Interviewer: The target is the thiamine biosynthesis protein ThiS from Flavobacteriaceae: MITIKVNQENHQFSETLALAELIRFLEIKTNGIAVAINGSVVKKSDWSLRLLQNSDEVLIIKSTQGG

The starting minibinder is: MSKKKKKKKSLKKLLENLEDLAENLVEDEKDEENKSLFISIINKIVENYEDVEIMDIQFDKLERLFGKQVGQFVKQQIKKQIEEEKKEQQ

Modelled complex:
């Protein structure tokens, strides 16, 4: 069981998942966003490769230029 | 490693992180002008972050052009860098 903080809210999962799977689970629109884990931005091409670990802090950063 | 070189190394890591931010934000629009503008703002911040008035101007630009969340993330990254440098200068 892992706990991931997403924008200051805790989420629990029974097993690890990739960042891309978290984004899909939360139904986050991906155009105009960036994502950081523990303060480090993860390139969009790496979202499917970066496995989340217990206590990771995920920050979803939305630009206003998407609209 | 001297204090100068350590500052350059951590600053380079900061710049790489913010360049990745820029690529994620503008990738879908194919808008190289917005990416260049973002990087120009970041360079001014990095060159002048001991100057509060210049910093306030540049962060306001970031928020107006790219949104509040982008500006807050950049501000937090710069604040962390400044705090790390102050610890090493004691």
């Amino acid at each position: 069981m892992i706990t991931i903080k997403v924008n200051q809210e805790n989420h629990q999962f029974s097993e690890t998942l990739a960042l891309a799977e978290l984004i899909r689970f939360l139904e986050i629109k991906t155009n105009g966003i960036a994502v950081a884990i523990n303060g480090s931005v993860v390139k969009k091409s790496d979202w499917s490769l970066r496995l989340l670990q217990n206590s990771d802090e995920v920050l979803i950063i939305k630009s206003t230029q998407g609209g | 490693m001297s204090k100068k070189k350590k500052k350059k190394k951590s600053l380079k890591k900061l710049l790489e992180n913010l360049e990745d931010l820029a690529e994620n934000l503008v990738e879908d629009e194919k808008d190289e002008e917005n990416k260049s503008l973002f990087i120009s703002i970041i360079n001014k911040i990095v060159e002048n972050y001991e100057d509060v008035e210049i910093m306030d101007i540049q962060f306001d630009k970031l928020e107006r052009l790219f949104g509040k969340q982008v500006g807050q993330f950049v501000k937090q990254q710069i604040k962390k860098q400044i705090e790390e440098e102050k610890k090493e200068q004691q």

Designer: All structures and binding effects here are computed predictions, not experimental measurements.

Interviewer: What does Lys7Val/Asp20Asn/Asn24Glu/Val26His do to the binder?

Designer: In its first helix, Asp20 rests against target Val41 and Lys43, while Asn24 touches target Ala34 and hydrogen-bonds to the Val42 and Lys44 backbone. The other two have no stable contact. Predicted affinity increases, making this the best design so far. Glu24 adds a salt bridge to target Lys44 and contact with Lys43, His26 hydrogen-bonds to target Gln65, and Asn20 keeps the old packing. An acid beside two lysines plausibly helps, though no change is isolated.

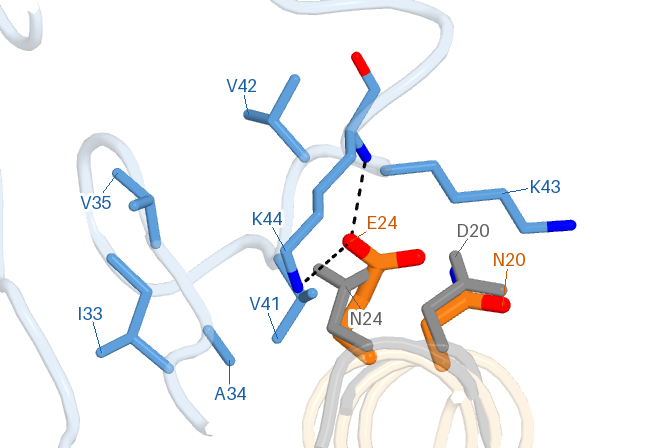
Asn24Glu and Asp20Asn near target Val41, Lys43 and Lys44, with old side chains gray, new ones orange and target residues blue. Here and below, any dashes link polar atoms that lie close in one sampled model; the text follows the consensus of the predictions, so the two can differ.

Interviewer: Building on that, what about Leu25Phe/Leu65Ile/Val70Tyr?

Designer: Leu25 lies against target Ile33, Ala34 and Ser63, Val70 also meets that serine, and Leu65 grazes target Gln65. The variant ranks far lower. It has no reliable bound structure, so crowding by two new rings around target Ser63 is only a guess.

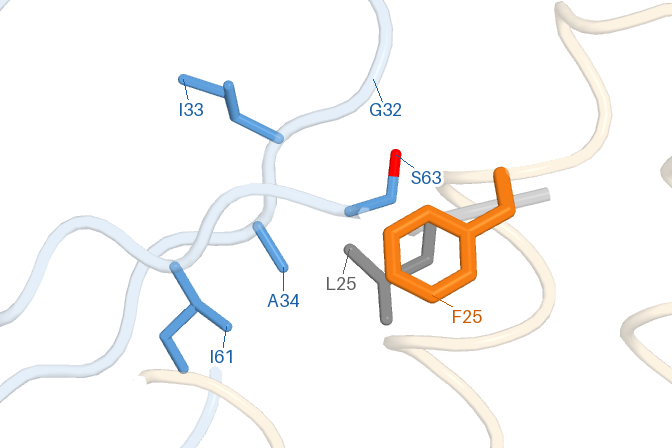
Leu25Phe beside target Ile33, Ala34 and Ser63.

Interviewer: And Glu24Asp/Ile42Leu/Asn48Gly/Gln77Thr?

Designer: Glu24 pairs with target Lys44, and Gln77 hydrogen-bonds to the backbone of target Gly39; the others make no lasting contact. The modelled interaction gets weaker. Asp24 keeps the backbone hydrogen bonds but loses the salt bridge, and Thr77 only brushes the glycine. Both side chains may be too short, and contacts gained elsewhere apparently don't compensate.

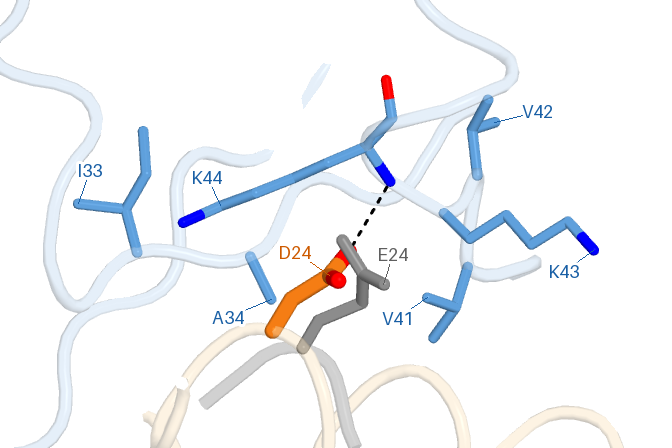
Glu24Asp near target Ala34, Lys43 and Lys44.

Interviewer: How does Glu29Asp fare?

Designer: This binder loop residue has no regular partner on the target. Predicted affinity is essentially unchanged, and the change is not kept. Asp29 finds no partner either, which probably explains why length matters little here.

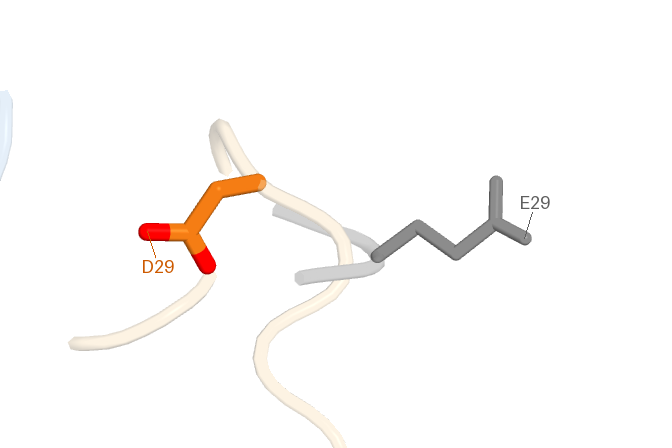
Glu29Asp, with the old binder laid onto the new pose and no target residue close enough to draw.

Interviewer: What happens with Leu25Ile?

Designer: Leu25 sits on target Ile33, Ala34 and Ser63. The variant ranks about the same, so leucine stays. Ile25 retains only the serine contact, while binder Glu27 trades packing on target Lys44 for contacts with Asn31 and Gly32. That rearrangement may offset the loss.

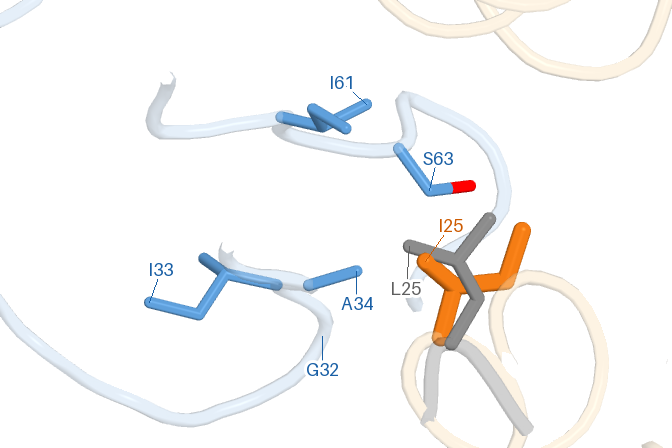
Leu25Ile beside target Gly32, Ile33, Ala34 and Ser63.

Interviewer: What about Glu16Gln/Asn34Glu/Glu63His?

Designer: Only Asn34 engages the target, through a hydrogen bond to its Gln65. The modelled interaction holds about level, and nothing is carried forward. None of the new residues makes a stable contact, suggesting that this hydrogen bond is dispensable.

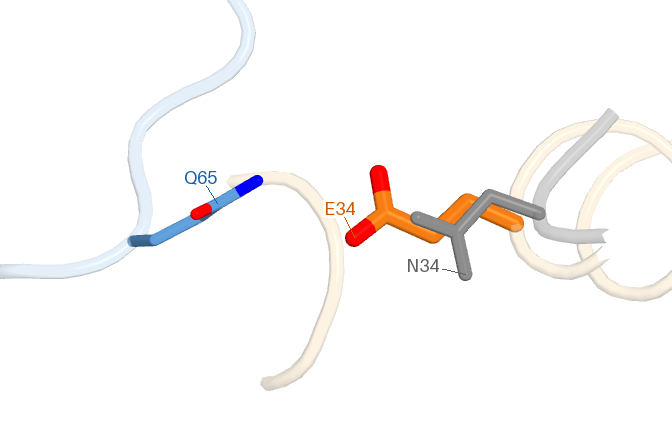
Asn34Glu near target Gln65.

Interviewer: And Asn17Lys/Gln69Glu/Gln77Asn?

Designer: All three amides hydrogen-bond to the target's backbone: Asn17 at Gly39 and Val41, Gln69 at Lys62, and Gln77 at Gly39. Predicted affinity decreases sharply. Glu69 keeps its bond, but Lys17 and Asn77 hardly reach the target. Backbone groups demand precise distances and angles, so a long, flexible lysine and a shortened amide probably fit poorly. The new charges could matter too.

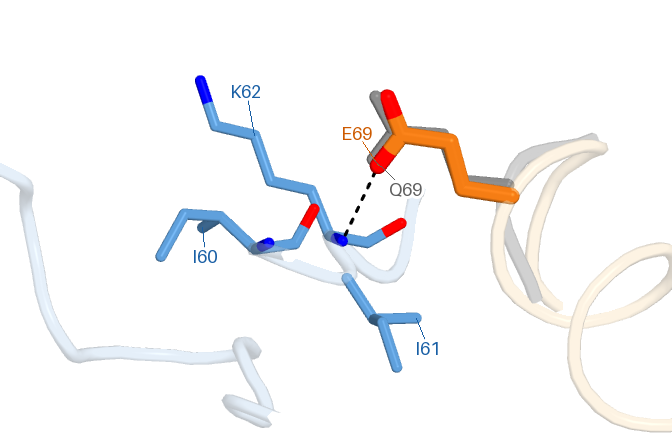
Gln69Glu beside target Ile60, Ile61 and Lys62.

Interviewer: What does Phe73Ile do alone?

Designer: Phe73, in the binder's fourth helix, covers target Ala36, Gly39, Val41, Leu59 and Ile61. This variant is predicted to bind much more weakly. Ile73 reaches only the last two of those residues. Being hydrophobic is apparently insufficient: the broad ring seems to span a patch that a smaller, branched side chain cannot.

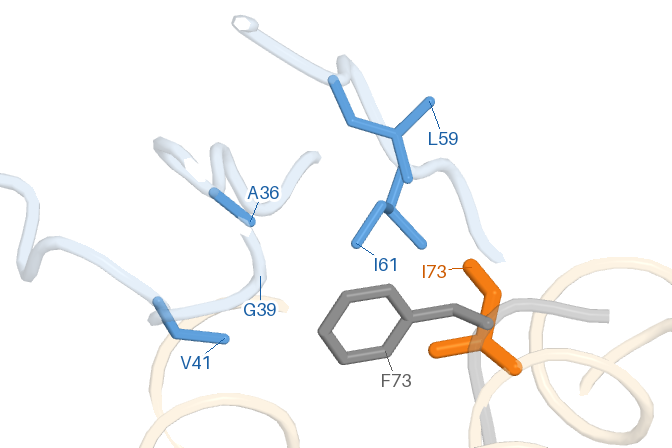
Phe73Ile with target Ala36, Gly39, Val41, Leu59 and Ile61.

Interviewer: How about Leu21Tyr/Glu24Gln/Val70Thr/Phe73Tyr?

Designer: Leu21 shares target Val41 and Ile61 with Phe73, Glu24 pairs with target Lys44, and Val70 meets target Ser63. The variant ranks far lower. No trustworthy pose emerges, but adding hydroxyls at nonpolar positions while removing the acid's charge could plausibly harm both packing and electrostatics.

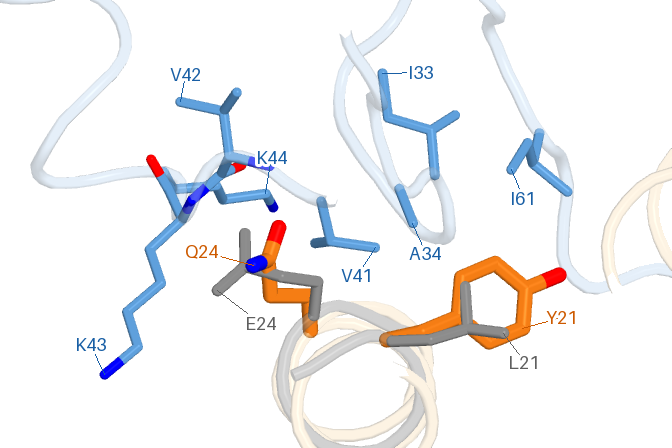
Glu24Gln and Leu21Tyr near target Val41, Lys44 and Ile61.

Interviewer: And Phe66Leu?

Designer: Phe66 hydrogen-bonds through its backbone to target Ser63 and Thr64, and leans on Gln65. Predicted affinity hardly moves, and phenylalanine stays. Leu66 keeps the backbone bond to target Thr64 and rests against Ser63. This position seems to work mainly through its main chain, which needs no ring.

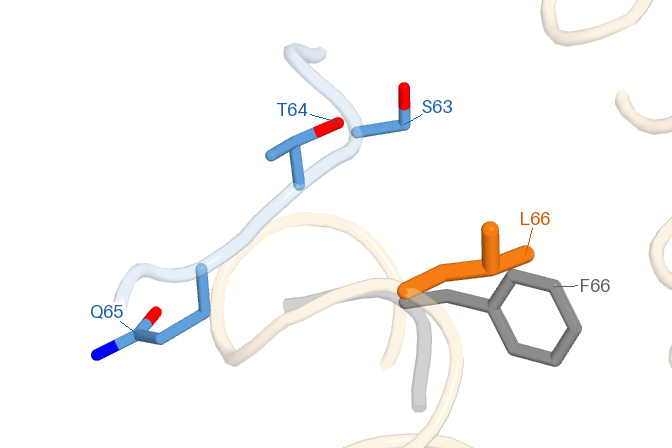
Phe66Leu beside target Ser63, Thr64 and Gln65.

Interviewer: What comes of Asn17Tyr/Asn20Phe/Leu25Ser/Phe73Val?

Designer: Both asparagines contact target Val41, Leu25 covers target Ile33 and Ala34, and Phe73 spans the hydrophobic patch. The modelled interaction gets far weaker. The binder's placement is too uncertain for reading contacts. Two amides become bulky rings while two packing residues shrink, so several mismatches are possible.

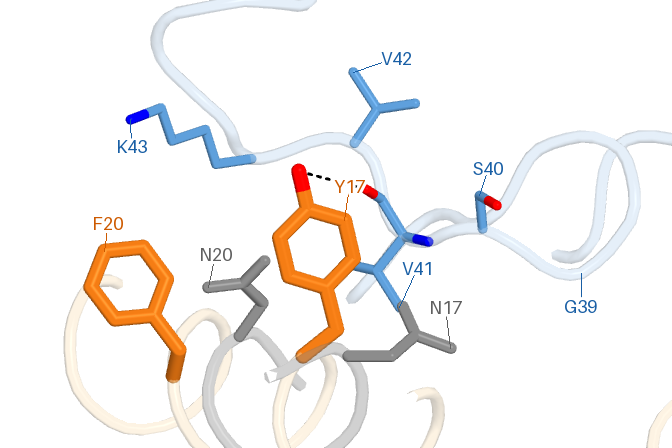
Asn17Tyr and Asn20Phe along target Gly39 to Lys43.

Interviewer: What about Leu25Phe/Glu27Gln/Phe66Leu?

Designer: Leu25 and Phe66 both contact target Ser63, among other residues, and Glu27 forms another salt bridge with target Lys44. Predicted affinity decreases. Gln27 loses its contact, Phe25 additionally touches target Gly32, and Leu66 keeps its bond to target Thr64. Binder Leu21 and Val70 come off target Ile61 and Ser63, respectively. Since Phe66Leu alone is neutral, the lost charge or the bulkier residue 25 is the likelier cause.

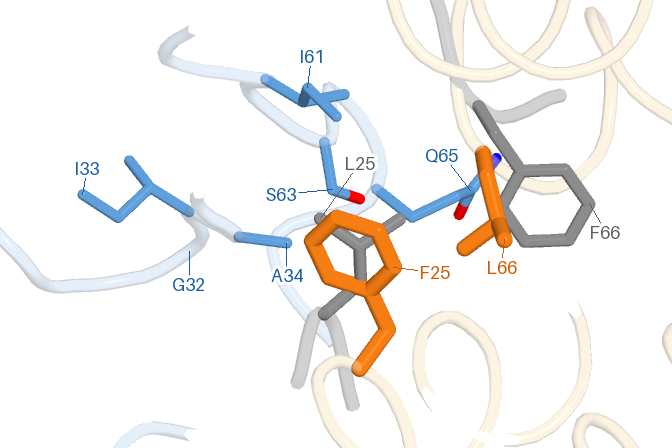
Leu25Phe and Phe66Leu near target Gly32, Ile33, Ala34, Ser63 and Gln65.

Interviewer: And Asp31Met/Asn34Glu/Glu63His?

Designer: Asp31 and Glu63 lack stable contacts, while Asn34 hydrogen-bonds to target Gln65. The variant ranks higher and becomes the best design so far. That bond disappears, and Met31 only skims the glutamine. The other two changes also appear in the neutral variant with Glu16Gln, which points tentatively to Asp31Met, but the contacts don't explain the gain.

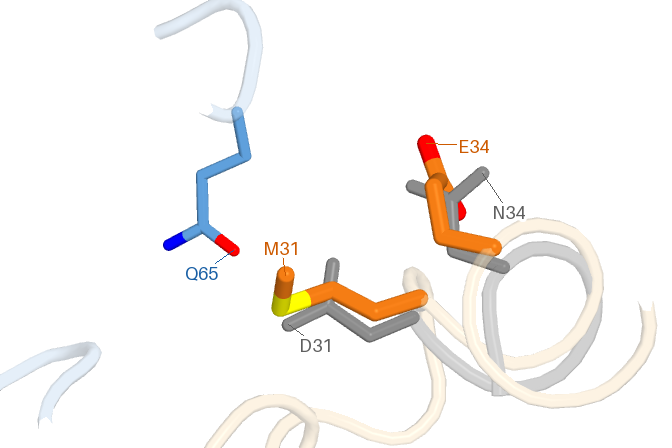
Asn34Glu and Asp31Met near target Gln65.

Interviewer: On that background, what does Phe38Met do?

Designer: Phe38, in the binder's second helix, has no persistent target contact. The variant is predicted to bind more tightly and is now the best design so far. Met38 makes no stable contact either, and binder Gln77 loses its hydrogen bond to target Gly39. Altered packing within the binder is conceivable, but the interface offers no explanation.

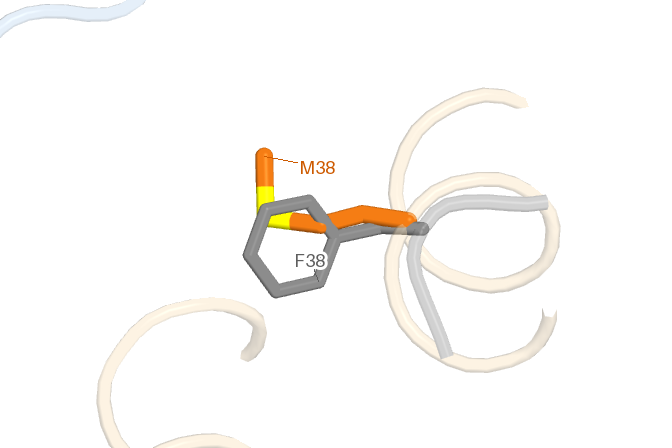
Phe38Met, with no target residue close enough to draw.

Interviewer: How does Leu25Pro fare?

Designer: Leu25, at the end of the first helix, now touches target Ile33, Ala34, Lys62 and Ser63. Predicted affinity decreases steeply, with no dependable pose. Proline lacks a backbone amide hydrogen and leucine's reach, so it probably distorts the helix end as well as removing packing.

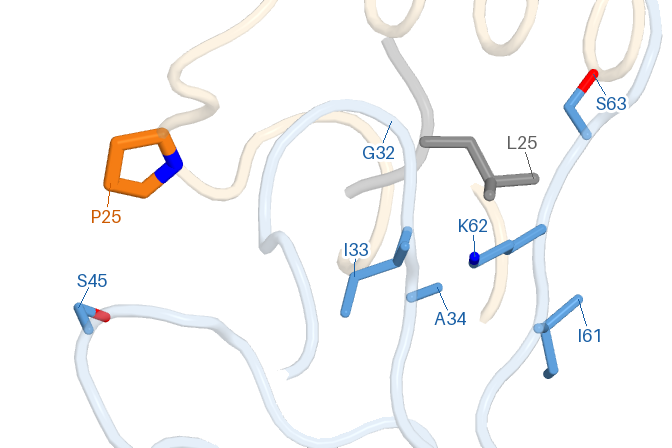
Leu25Pro laid onto the earlier design's pose, near target Ile33, Ala34, Lys62 and Ser63.

Interviewer: And Glu24Leu/Glu27Arg/Phe66Val/Gly67Pro?

Designer: Both glutamates pair with target Lys44, while the backbones of Phe66 and Gly67 hydrogen-bond to target Thr64. The modelled interaction becomes much weaker, and the binding geometry is unresolved. Neither replacement for the acids can pair with lysine, arginine may repel it, and proline may bend the loop away from the threonine.

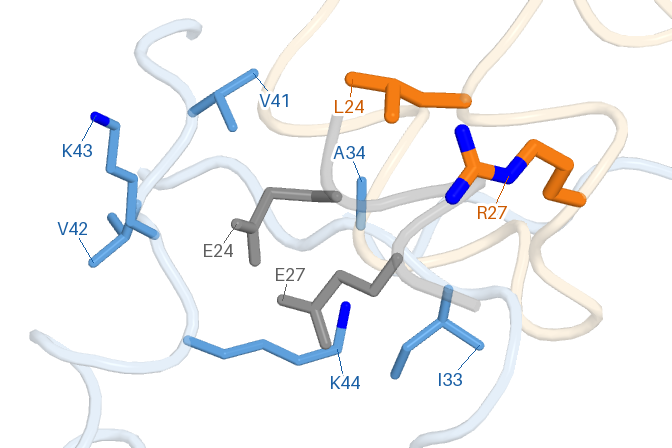
Glu24Leu and Glu27Arg laid onto the earlier design's pose, near target Ala34, Lys43 and Lys44.

Interviewer: What about Leu18Phe/Glu23Asp/Glu24Asp/His26Leu?

Designer: Glu24 bridges to target Lys44, Glu23 grazes target Lys43, and the other two have no stable contact in this design. The variant ranks lower. Asp24 again lacks the salt bridge, neither aspartate holds target Lys43, and Leu26 just brushes target Ser63. This reinforces the case for glutamate's length at position 24, although other changes accompany it both times.

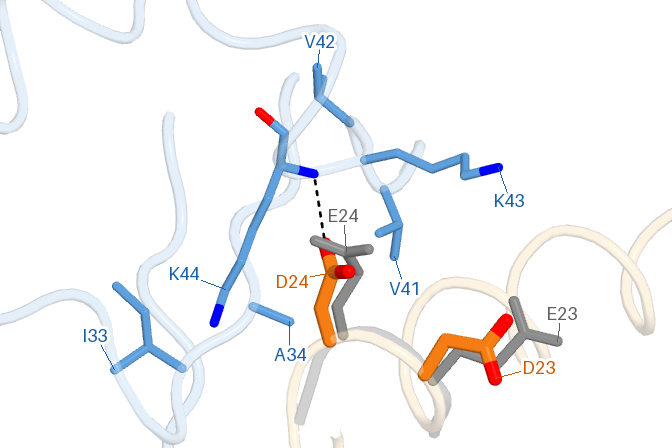
Glu24Asp and Glu23Asp near target Ala34, Lys43 and Lys44.

Interviewer: What happens with Lys30Glu/Asp56Asn/Gln77Thr?

Designer: Only Gln77 reaches the target, lightly, at its Gly39. This variant is predicted to bind more weakly. None of the replacements makes a lasting contact, and so small a difference leaves the result unexplained.

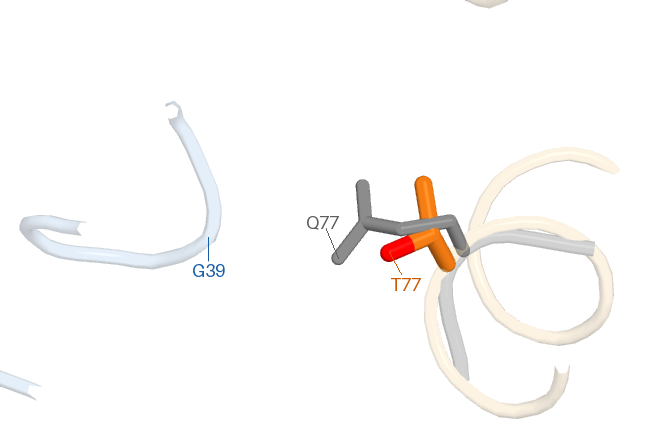
Gln77Thr near target Gly39.

Interviewer: And Leu21Ile/His26Arg/Gln69Leu/Lys80Arg?

Designer: Leu21 rests on target Ile61, Gln69 bonds to the backbone of target Lys62, Lys80 skims target Asn38, and His26 has no regular partner. Predicted affinity decreases greatly. Without a credible pose the cause is uncertain, but leucine's side chain cannot replace glutamine's hydrogen bond, and isoleucine's branching may fit poorly at position 21.

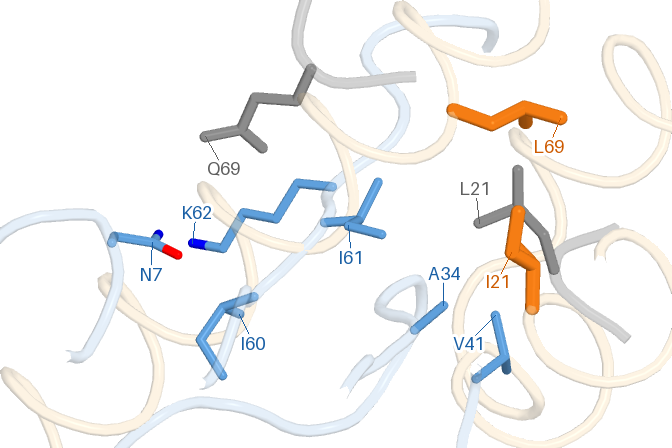
Leu21Ile and Gln69Leu laid onto the earlier design's pose, near target Val41, Ile61 and Lys62.

Interviewer: Which design is best overall?

Designer: The one carrying Lys7Val/Asp20Asn/Asn24Glu/Val26His/Asp31Met/Asn34Glu/Phe38Met/Glu63His. It ranks far higher than the start, and its interface is predicted with confidence. Its sequence is: MSKKKKVKKSLKKLLENLENLAEELHEDEKMEEEKSLMISIINKIVENYEDVEIMDIQFDKLHRLFGKQVGQFVKQQIKKQIEEEKKEQQ

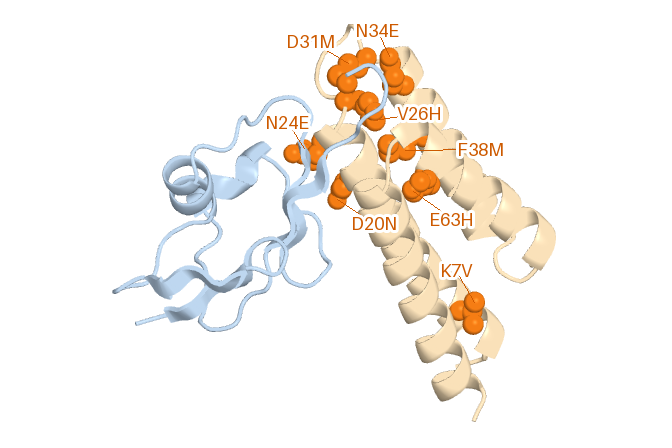
The whole final complex, with the target pale blue, the binder pale orange and side chains that differ from the start as orange spheres.

Interviewer: So what does this target want from a binder?

Designer: The predictions favor a hydrophobic center with polar anchors around it. The clearest case is binder Phe73, whose ring spans target Ala36, Gly39, Val41, Leu59 and Ile61. Binder Leu21, Leu25 and Val70 extend that packing, with isoleucine tolerated at 25.

Around the center, they favor glutamates at binder positions 24 and 27 facing target Lys44, and the amides of Asn17 and Gln69 bonding to the target's backbone, though this evidence comes from combined changes. Binder positions 66 and 67 hold target Thr64 through their main chain, and either phenylalanine or leucine serves at 66. Methionine is favored at binder position 38, and possibly 31, for reasons the contacts don't reveal.

The predictions argue most directly against shrinking Phe73 or putting proline at 25. Less directly, they discourage shortening or neutralizing the two glutamates, replacing the backbone-binding amides, and crowding positions 21, 25 and 70 with aromatic rings.